A binding site on the side of a helical bundle is chemically awkward when its nonpolar side chains lie beside charged and amide groups. A binder has to cover the first kind while replacing the water it strips from the second. The target here, a histidine kinase from Gammaproteobacteria (possibly a single domain of it), posed this problem for a nanobody. All structures and changes in binding described here were predicted by computation, and none was measured.

Target sequence: MSEHQHIDHDALAELRDVMEDEFVILVNTFLQDADDRLEQLRAGAASEDAEEVRKMAHSFKGSCINIGAPELAERCRTAEQRGRYGDLSDIHDCISAIEAELGAVRQELAHFRDG

Starting nanobody: QVQLQESGGGLVQPGGSLRLSCAASGSISSINSMGWYRQVPGKERELVATITRGGSTRFADSARGRFTISRGNAKNTVYLQMNNLKPEDTAVYYCWSLRIPGGIELTWGQGTQVTVSS

Predicted structure:
Amino acid sequence: MSEHQHIDHDALAELRDVMEDEFVILVNTFLQDADDRLEQLRAGAASEDAEEVRKMAHSFKGSCINIGAPELAERCRTAEQRGRYGDLSDIHDCISAIEAELGAVRQELAHFRDG
Amino acid sequence: QVQLQESGGGLVQPGGSLRLSCAASGSISSINSMGWYRQVPGKERELVATITRGGSTRFADSARGRFTISRGNAKNTVYLQMNNLKPEDTAVYYCWSLRIPGGIELTWGQGTQVTVSS
Repeated sequence: MSEHQHIDHDALAELRDVMEDEFVILVNTFLQDADDRLEQLRAGAASEDAEEVRKMAHSFKGSCINIGAPELAERCRTAEQRGRYGDLSDIHDCISAIEAELGAVRQELAHFRDG
Repeated sequence: QVQLQESGGGLVQPGGSLRLSCAASGSISSINSMGWYRQVPGKERELVATITRGGSTRFADSARGRFTISRGNAKNTVYLQMNNLKPEDTAVYYCWSLRIPGGIELTWGQGTQVTVSS
């Protein structure tokens, strides 16, 4: 039984086959953007800027869906909803969940990029 | 959609320099990276240089140390500065851009010829 807990291996394998050399660009771009988005989410939370949290989470969620990271996308969706409704009371828990899942996704994407 | 306009190609002597420009327009707020490929007819295309929105860069081994890539501030313009050009750098250079959110979209420019010849 084959399981991938953090990334969609079949979708990524197809992307890799289609993109060839460009696949490395995609993975590296996603990971750099993800780090930037995480810092922007932290800054928005610290300044209690719900609209900034919503915008950053929305864009990050879209990237996660398209790279094949559905659990990370779901955690971004939760942060987006908090920003949408202006309730940041648990936002640091949301960001911590995003950070933890990003760590796992990074390791799997790095393996997929280098294999 | 994104539109790319390349410029700066031309004929240059060995050892010379050229600066390629690529201006992105349209739905540019979601572009995640831009860069350059080159193509010599009959050979596989080569990824020359990449720059991400955050400023990270990557170069082909053949370009490392001779080429630099930079991004204009908020204009989504990318420059490839090519120094110490050699005949083997002769190729059509294509700008590209990559968007990830809202659907992965890889956009190519029309290409600009660089010829290194005496």

Residues were numbered sequentially along each chain, not by an antibody scheme. Substitutions were always in the binder, and each round was compared with the parent, the best design up to that point.

In round 1, R53H/I100V/G103S was predicted to bind worse. Neither the starting design nor this variant, altered in CDR2 and CDR3, could be placed reliably on the target, so contacts offered no explanation.

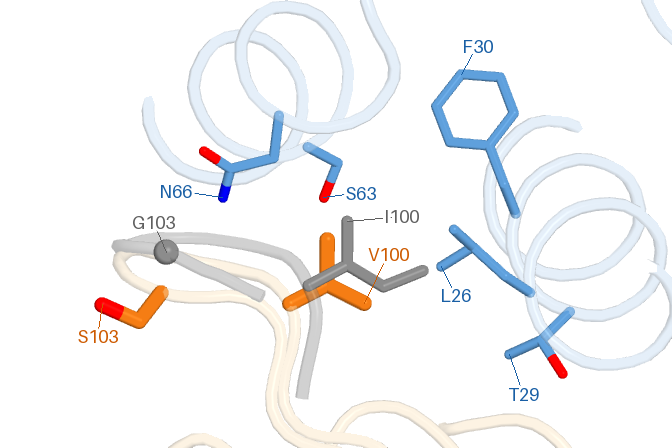
I100V and G103S near target Leu26, Thr29, Phe30, Ser63 and Asn66, with old side chains in gray, new ones in orange and target residues in blue. Only one of the repeated predictions is pictured each time, with dashes for its possible hydrogen bonds; some don't hold up in repeat predictions, and the text doesn't count them.

Round 2 tested S33R in CDR1, and computed binding went down. A long cationic side chain replaced a small hydroxyl, but the binder's position remained uncertain and the starting design stayed the parent.

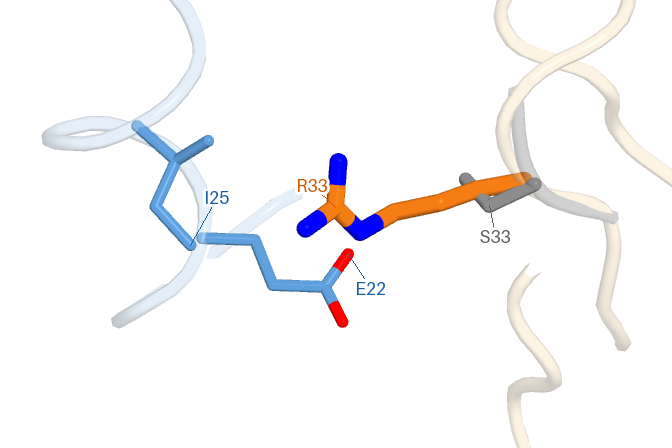
S33R near target Glu22 and Ile25, with the old binder superimposed on the new pose.

R53F, in round 3, gave a predicted gain and became the parent. The complex now had a defined arrangement, with CDR3 over the target's nonpolar patch around Leu26 and CDR2 beside target Gln32 and Asp36. The new CDR2 phenylalanine made no consistent contact itself, so the benefit may have come from removing a flexible positive charge or from steadying the loop.

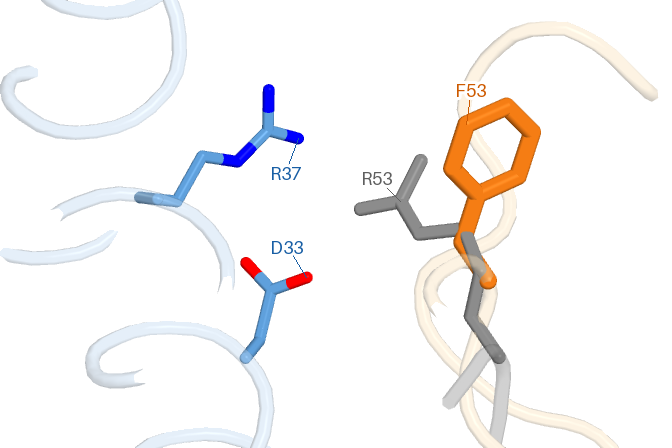
R53F with target Asp33 and Arg37.

With S33A/S56T/I104L in round 4, the modelled interface deteriorated sharply and the binding position became uncertain. In the parent, binder Ser33 and Ser56 had hydrogen-bonded to target Thr29 and Asp36, respectively, while CDR3 Ile104 nestled against target Leu15, Met19, Leu26 and Asn66. Alanine lacks the hydroxyl and the other replacements change the branching, but their effects could not be separated.

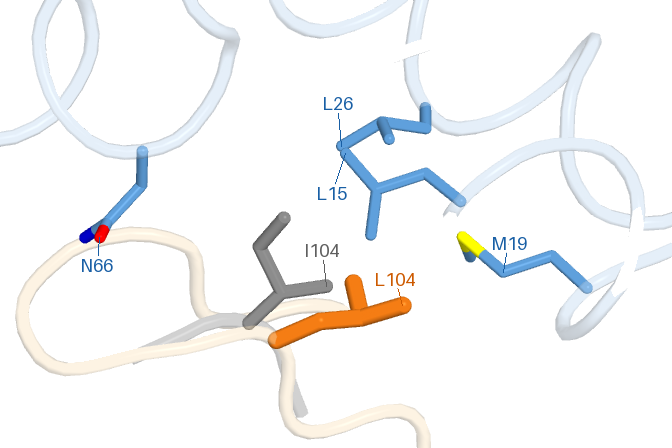
I104L, overlaid on the parent's pose, with target Leu15, Met19, Leu26 and Asn66.

Round 5 introduced S33W/I100Q/P101V, a large predicted loss that left no dependable pose. Binder Ile100 had rested against target Leu26, Thr29, Phe30 and Ser63, with binder Pro101 on target Gly62. A polar amide in that largely nonpolar setting was one plausible cause, and a bulky indole in place of binder Ser33 was another.

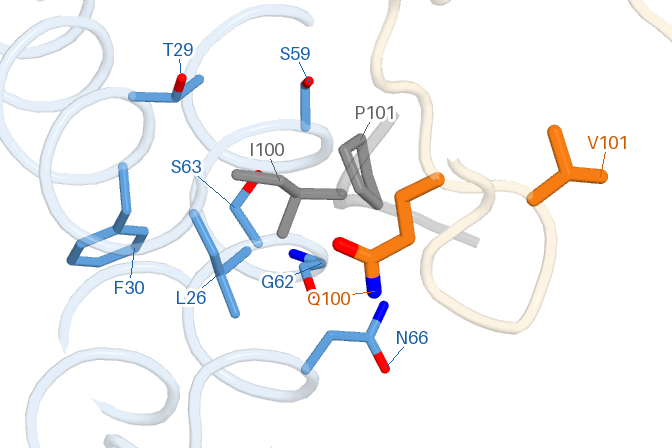
I100Q and P101V, overlaid on the parent's pose, with target residues including Leu26, Phe30 and Gly62.

T52L/G54H/G103S, in round 6, was expected to reduce affinity greatly, and the variant could not be placed with confidence. Binder Thr52 had leaned on target Gln32, while binder Gly54 and Gly103 only grazed target Asp36 and Asn66. Larger residues may have crowded these spots or restricted the loop backbones.

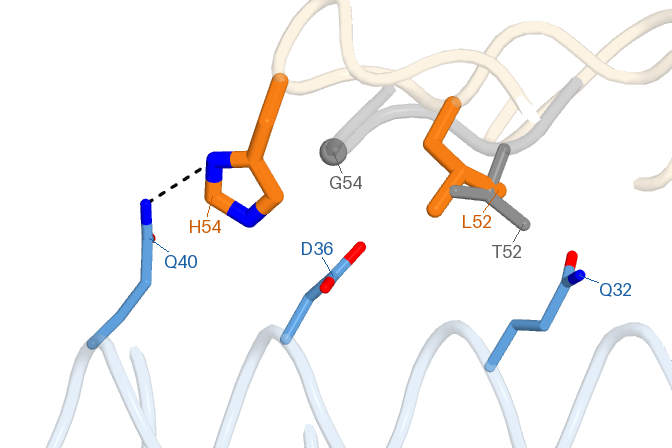
T52L and G54H with target Gln32, Asp36 and Gln40.

Computed binding fell steeply with S33M/G102E/I104D in round 7, and the pose was lost. The set removed the binder's hydroxyl partner for target Thr29 and added two carboxylates to CDR3. One replaced a glycine skimming target Asn66, and the other replaced binder Ile104, where burial against leucine and methionine would probably be costly.

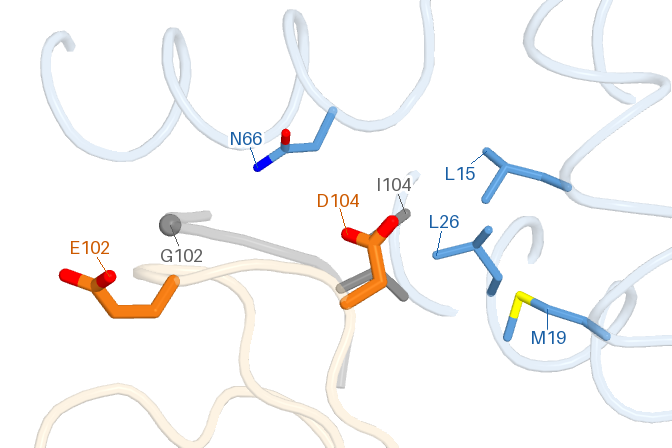
I104D and G102E, overlaid on the parent's pose, with target Leu15, Met19, Leu26 and Asn66.

In round 8, L98F alone was predicted to bind worse. The CDR3 leucine had fitted against target Ile25, Leu26 and Thr29, whereas the phenylalanine variant had no settled position. Both residues are hydrophobic, which suggested that size and shape mattered here.

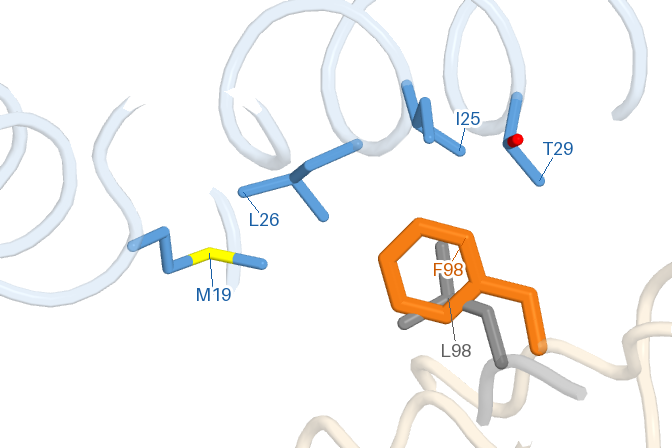
L98F with target Met19, Ile25, Leu26 and Thr29.

I100F/P101Q/G103Q left computed binding essentially unchanged in round 9, and the parent was retained. Binder Phe100 kept the isoleucine's contacts, including a backbone hydrogen bond to target Asn66, and also reached target Asp33. Binder Gln101 hydrogen-bonded to target Ser63 and the backbone of target Ser59, while binder Gln103 found no regular partner. These gains may have been offset in CDR1, which lost hydrogen bonds to target Asp33 and Thr29.

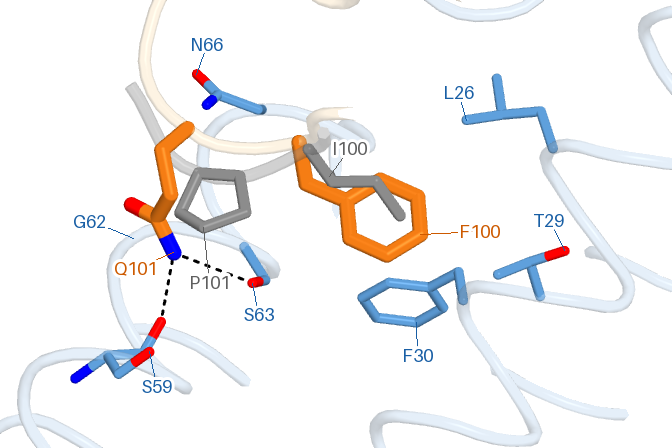
I100F and P101Q with target residues including Leu26, Phe30, Ser59 and Ser63.

Round 10 made the single substitution I100V, and the modelled interface deteriorated severely. Removing one methylene group was enough to leave the binder without a reliable pose. Because phenylalanine had been accommodated in round 9, the surface around target Leu26 and Phe30 appeared to require a nonpolar side chain with more reach than valine.

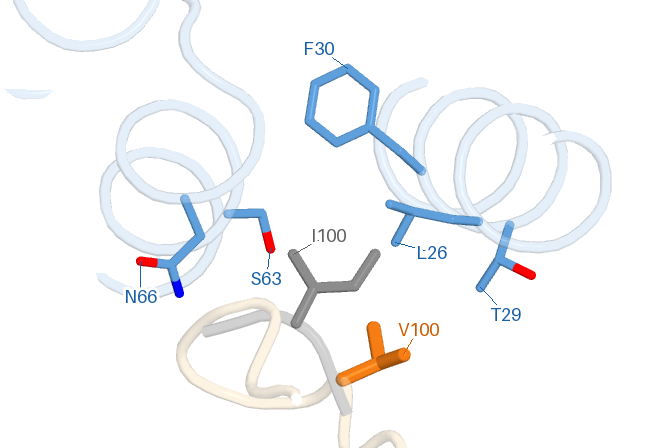
I100V with target Leu26, Thr29, Phe30, Ser63 and Asn66.

A predicted loss followed from S56G/R58F/G102S in round 11, with no well-defined complex. In CDR2, glycine removed the hydroxyl that had bonded to target Asp36, and phenylalanine replaced an arginine lying against target Asn28. Reduced polar complementarity was a possible cause, although the CDR3 substitution could also have contributed.

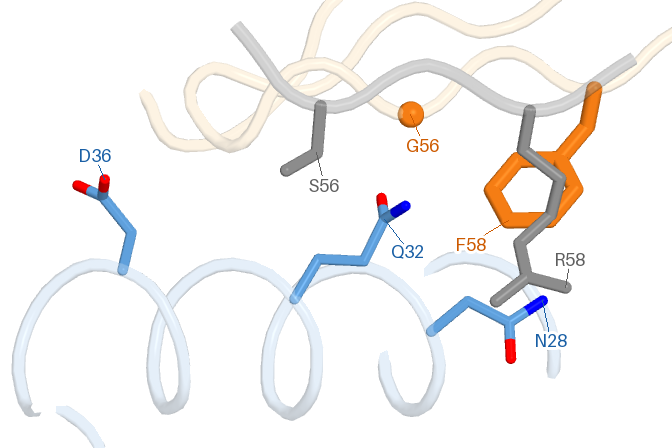
R58F and S56G with target Asn28, Gln32 and Asp36.

The round 12 variant, G54S/I100F/G103P, was predicted to bind worse and could not be positioned reliably. Since binder Phe100 had been tolerated in another combination, suspicion fell on the two replaced glycines, near target Asp36 and Asn66. Proline in particular narrows the backbone angles available to a loop.

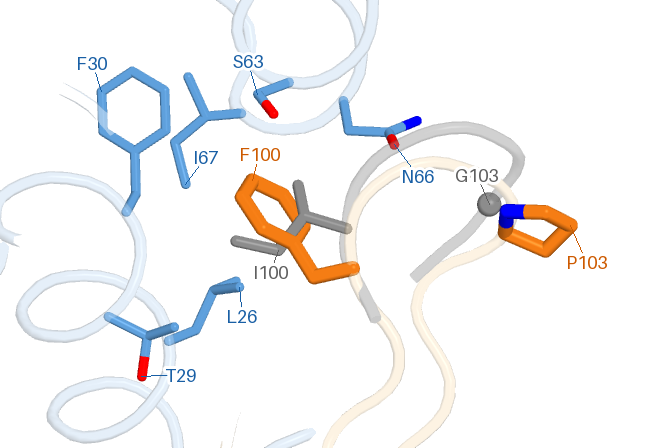
I100F and G103P with target residues including Leu26, Phe30 and Asn66.

P101H, in round 13, was expected to enhance affinity and was carried forward. The CDR3 proline had touched target Gly62, whereas histidine lay against target Ser59, and binder Arg58 moved from target Asn28 to Gln32. An imidazole may suit this small, polar surface, but the modest rearrangement did not clearly account for the gain.

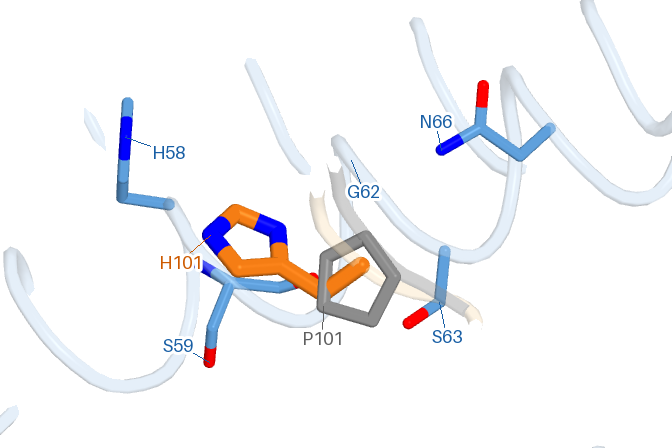
P101H with target His58, Ser59, Gly62, Ser63 and Asn66.

In round 14, T57P/L98M/L106H lowered computed binding substantially and unsettled the pose. Binder Leu98 and Leu106 had both covered target Ile25, the latter also meeting target Met19 and Glu22. A more flexible methionine and a more polar histidine may have weakened this cover, while proline could have distorted CDR2 near target Gln32.

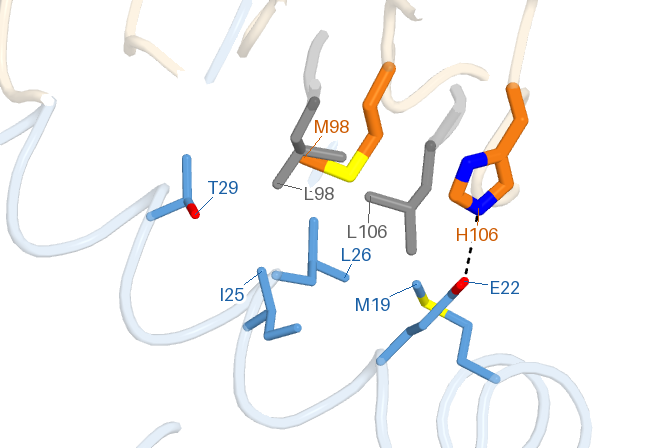
L98M and L106H with target Met19, Glu22, Ile25, Leu26 and Thr29.

Round 15 tested G54S alone, and the result was a predicted loss. The serine made fuller contact with target Asp36 than glycine had, so added contact did not ensure a better design. As in rounds 6 and 12, this CDR2 turn may have depended on glycine's backbone freedom.

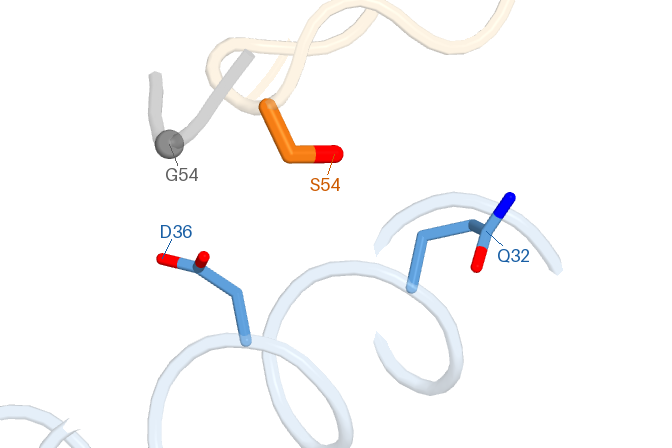
G54S with target Gln32 and Asp36.

With I31M/S56N/W96Q in round 16, the modelled interface improved greatly, and the variant became the parent. Binder Ser56 had hydrogen-bonded to target Asp36, whereas asparagine lay against that residue and bonded to target Gln32 through both side chain and backbone. Binder Met31, like the isoleucine before it, had no steady partner, and binder Gln96 largely gave up the tryptophan's contact with target Ile25.

New hydrogen bonds also joined binder Asn32, Thr50 and the Gly54 backbone to target Ser63, Gln32 and Asp36, respectively. Binder Ser33 left target Thr29, and a close approach of like charges, binder Arg58 and target Arg113, disappeared. The richer polar network was a likely source of the gain, though no single substitution could be credited.

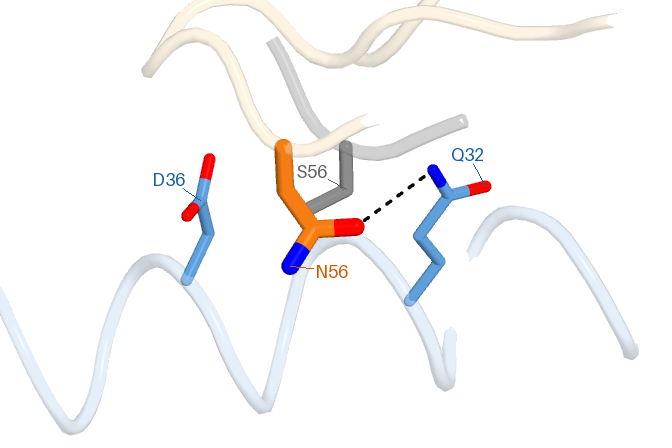
S56N with target Gln32 and Asp36.

N32D/T52S/H101P, in round 17, made no appreciable difference to predicted binding and was not adopted. Binder Asn32 had hydrogen-bonded to target Asp33 and Ser63, but aspartate held neither, perhaps through repulsion between the carboxylates. Binder Ser52 preserved the threonine's contacts with target Gln32 and Asp36. Binder Pro101 covered target Ser59, Gly62 and Ser63, as histidine had in this parent, without its backbone hydrogen bond. Binder Phe53 gained contacts with target Asp36, Arg37 and Met56, which may have compensated.

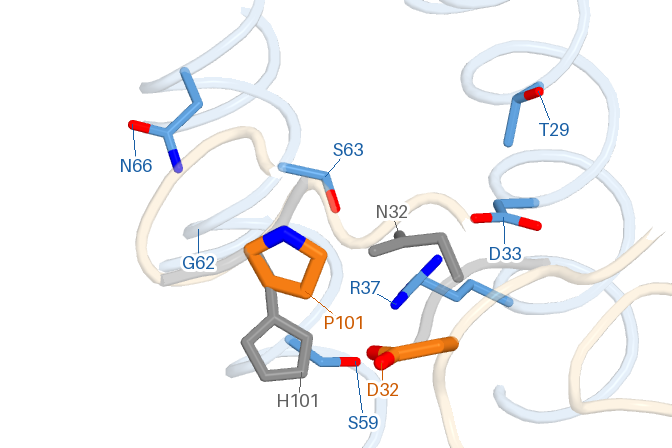
H101P and N32D with target residues including Asp33, Ser59, Gly62 and Ser63.

In round 18, M31N/T52S/H101P was predicted to bind better and was kept. Where methionine had been unengaged, binder Asn31 hydrogen-bonded to target Arg37. Binder Ser33 took over bonding to target Asp33 as binder Asn32 lost its contacts, and binder Phe53 settled against target Asp33 and Asp36. Because T52S/H101P was shared with round 17, the difference pointed to CDR1, through gaining Asn31, avoiding Asp32, or both.

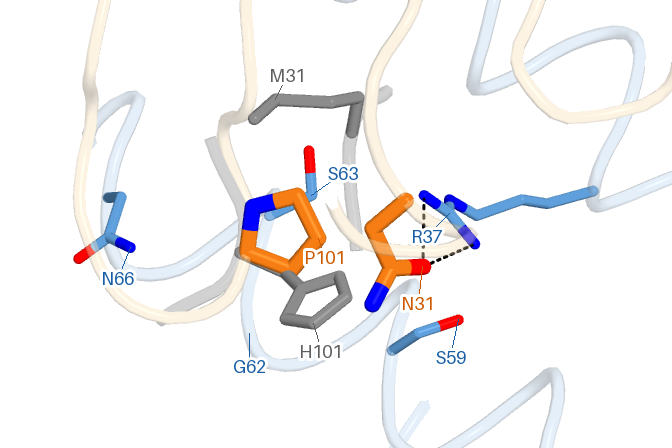
H101P and M31N with target residues including Arg37, Ser59, Gly62 and Ser63.

The round 18 design was the best overall. It differed from the start by I31N/T52S/R53F/S56N/W96Q, had a confidently modelled interface and was predicted to bind far better.

Final nanobody: QVQLQESGGGLVQPGGSLRLSCAASGSISSNNSMGWYRQVPGKERELVATISFGGNTRFADSARGRFTISRGNAKNTVYLQMNNLKPEDTAVYYCQSLRIPGGIELTWGQGTQVTVSS

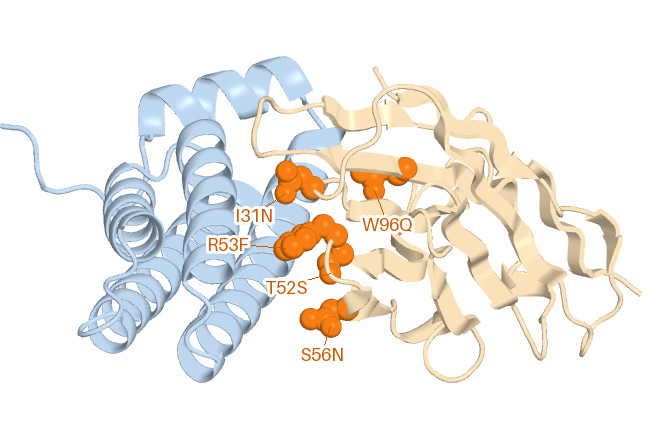
The final complex, with the target in pale blue, the binder in pale orange and side chains that differ from the start as orange spheres.

Overall, the predictions favored closely fitted hydrophobic residues over target Leu15, Ile25, Leu26 and Phe30. Binder Leu98, Ile100, Ile104 and Leu106 supplied them, supported by framework Tyr37 and Trp108. Binder position 100 needed nonpolar bulk, with phenylalanine tolerated in one combination, while position 101 accommodated proline or histidine against target Ser59 to Ser63. Along the polar stretch of target Gln32, Asp33, Asp36 and Arg37, the models favored neutral hydrogen-bonding residues, namely binder Asn31, Ser33, Thr50, Ser52 and Asn56, with phenylalanine preferred to arginine at position 53.

The clearest things to avoid, each a predicted loss by itself, were valine at binder position 100, phenylalanine at 98, serine in place of Gly54 and, in the starting design, arginine at 33. Polar or charged replacements for binder Ile104 and Leu106 also appeared unfavorable, although they were tested only alongside other substitutions.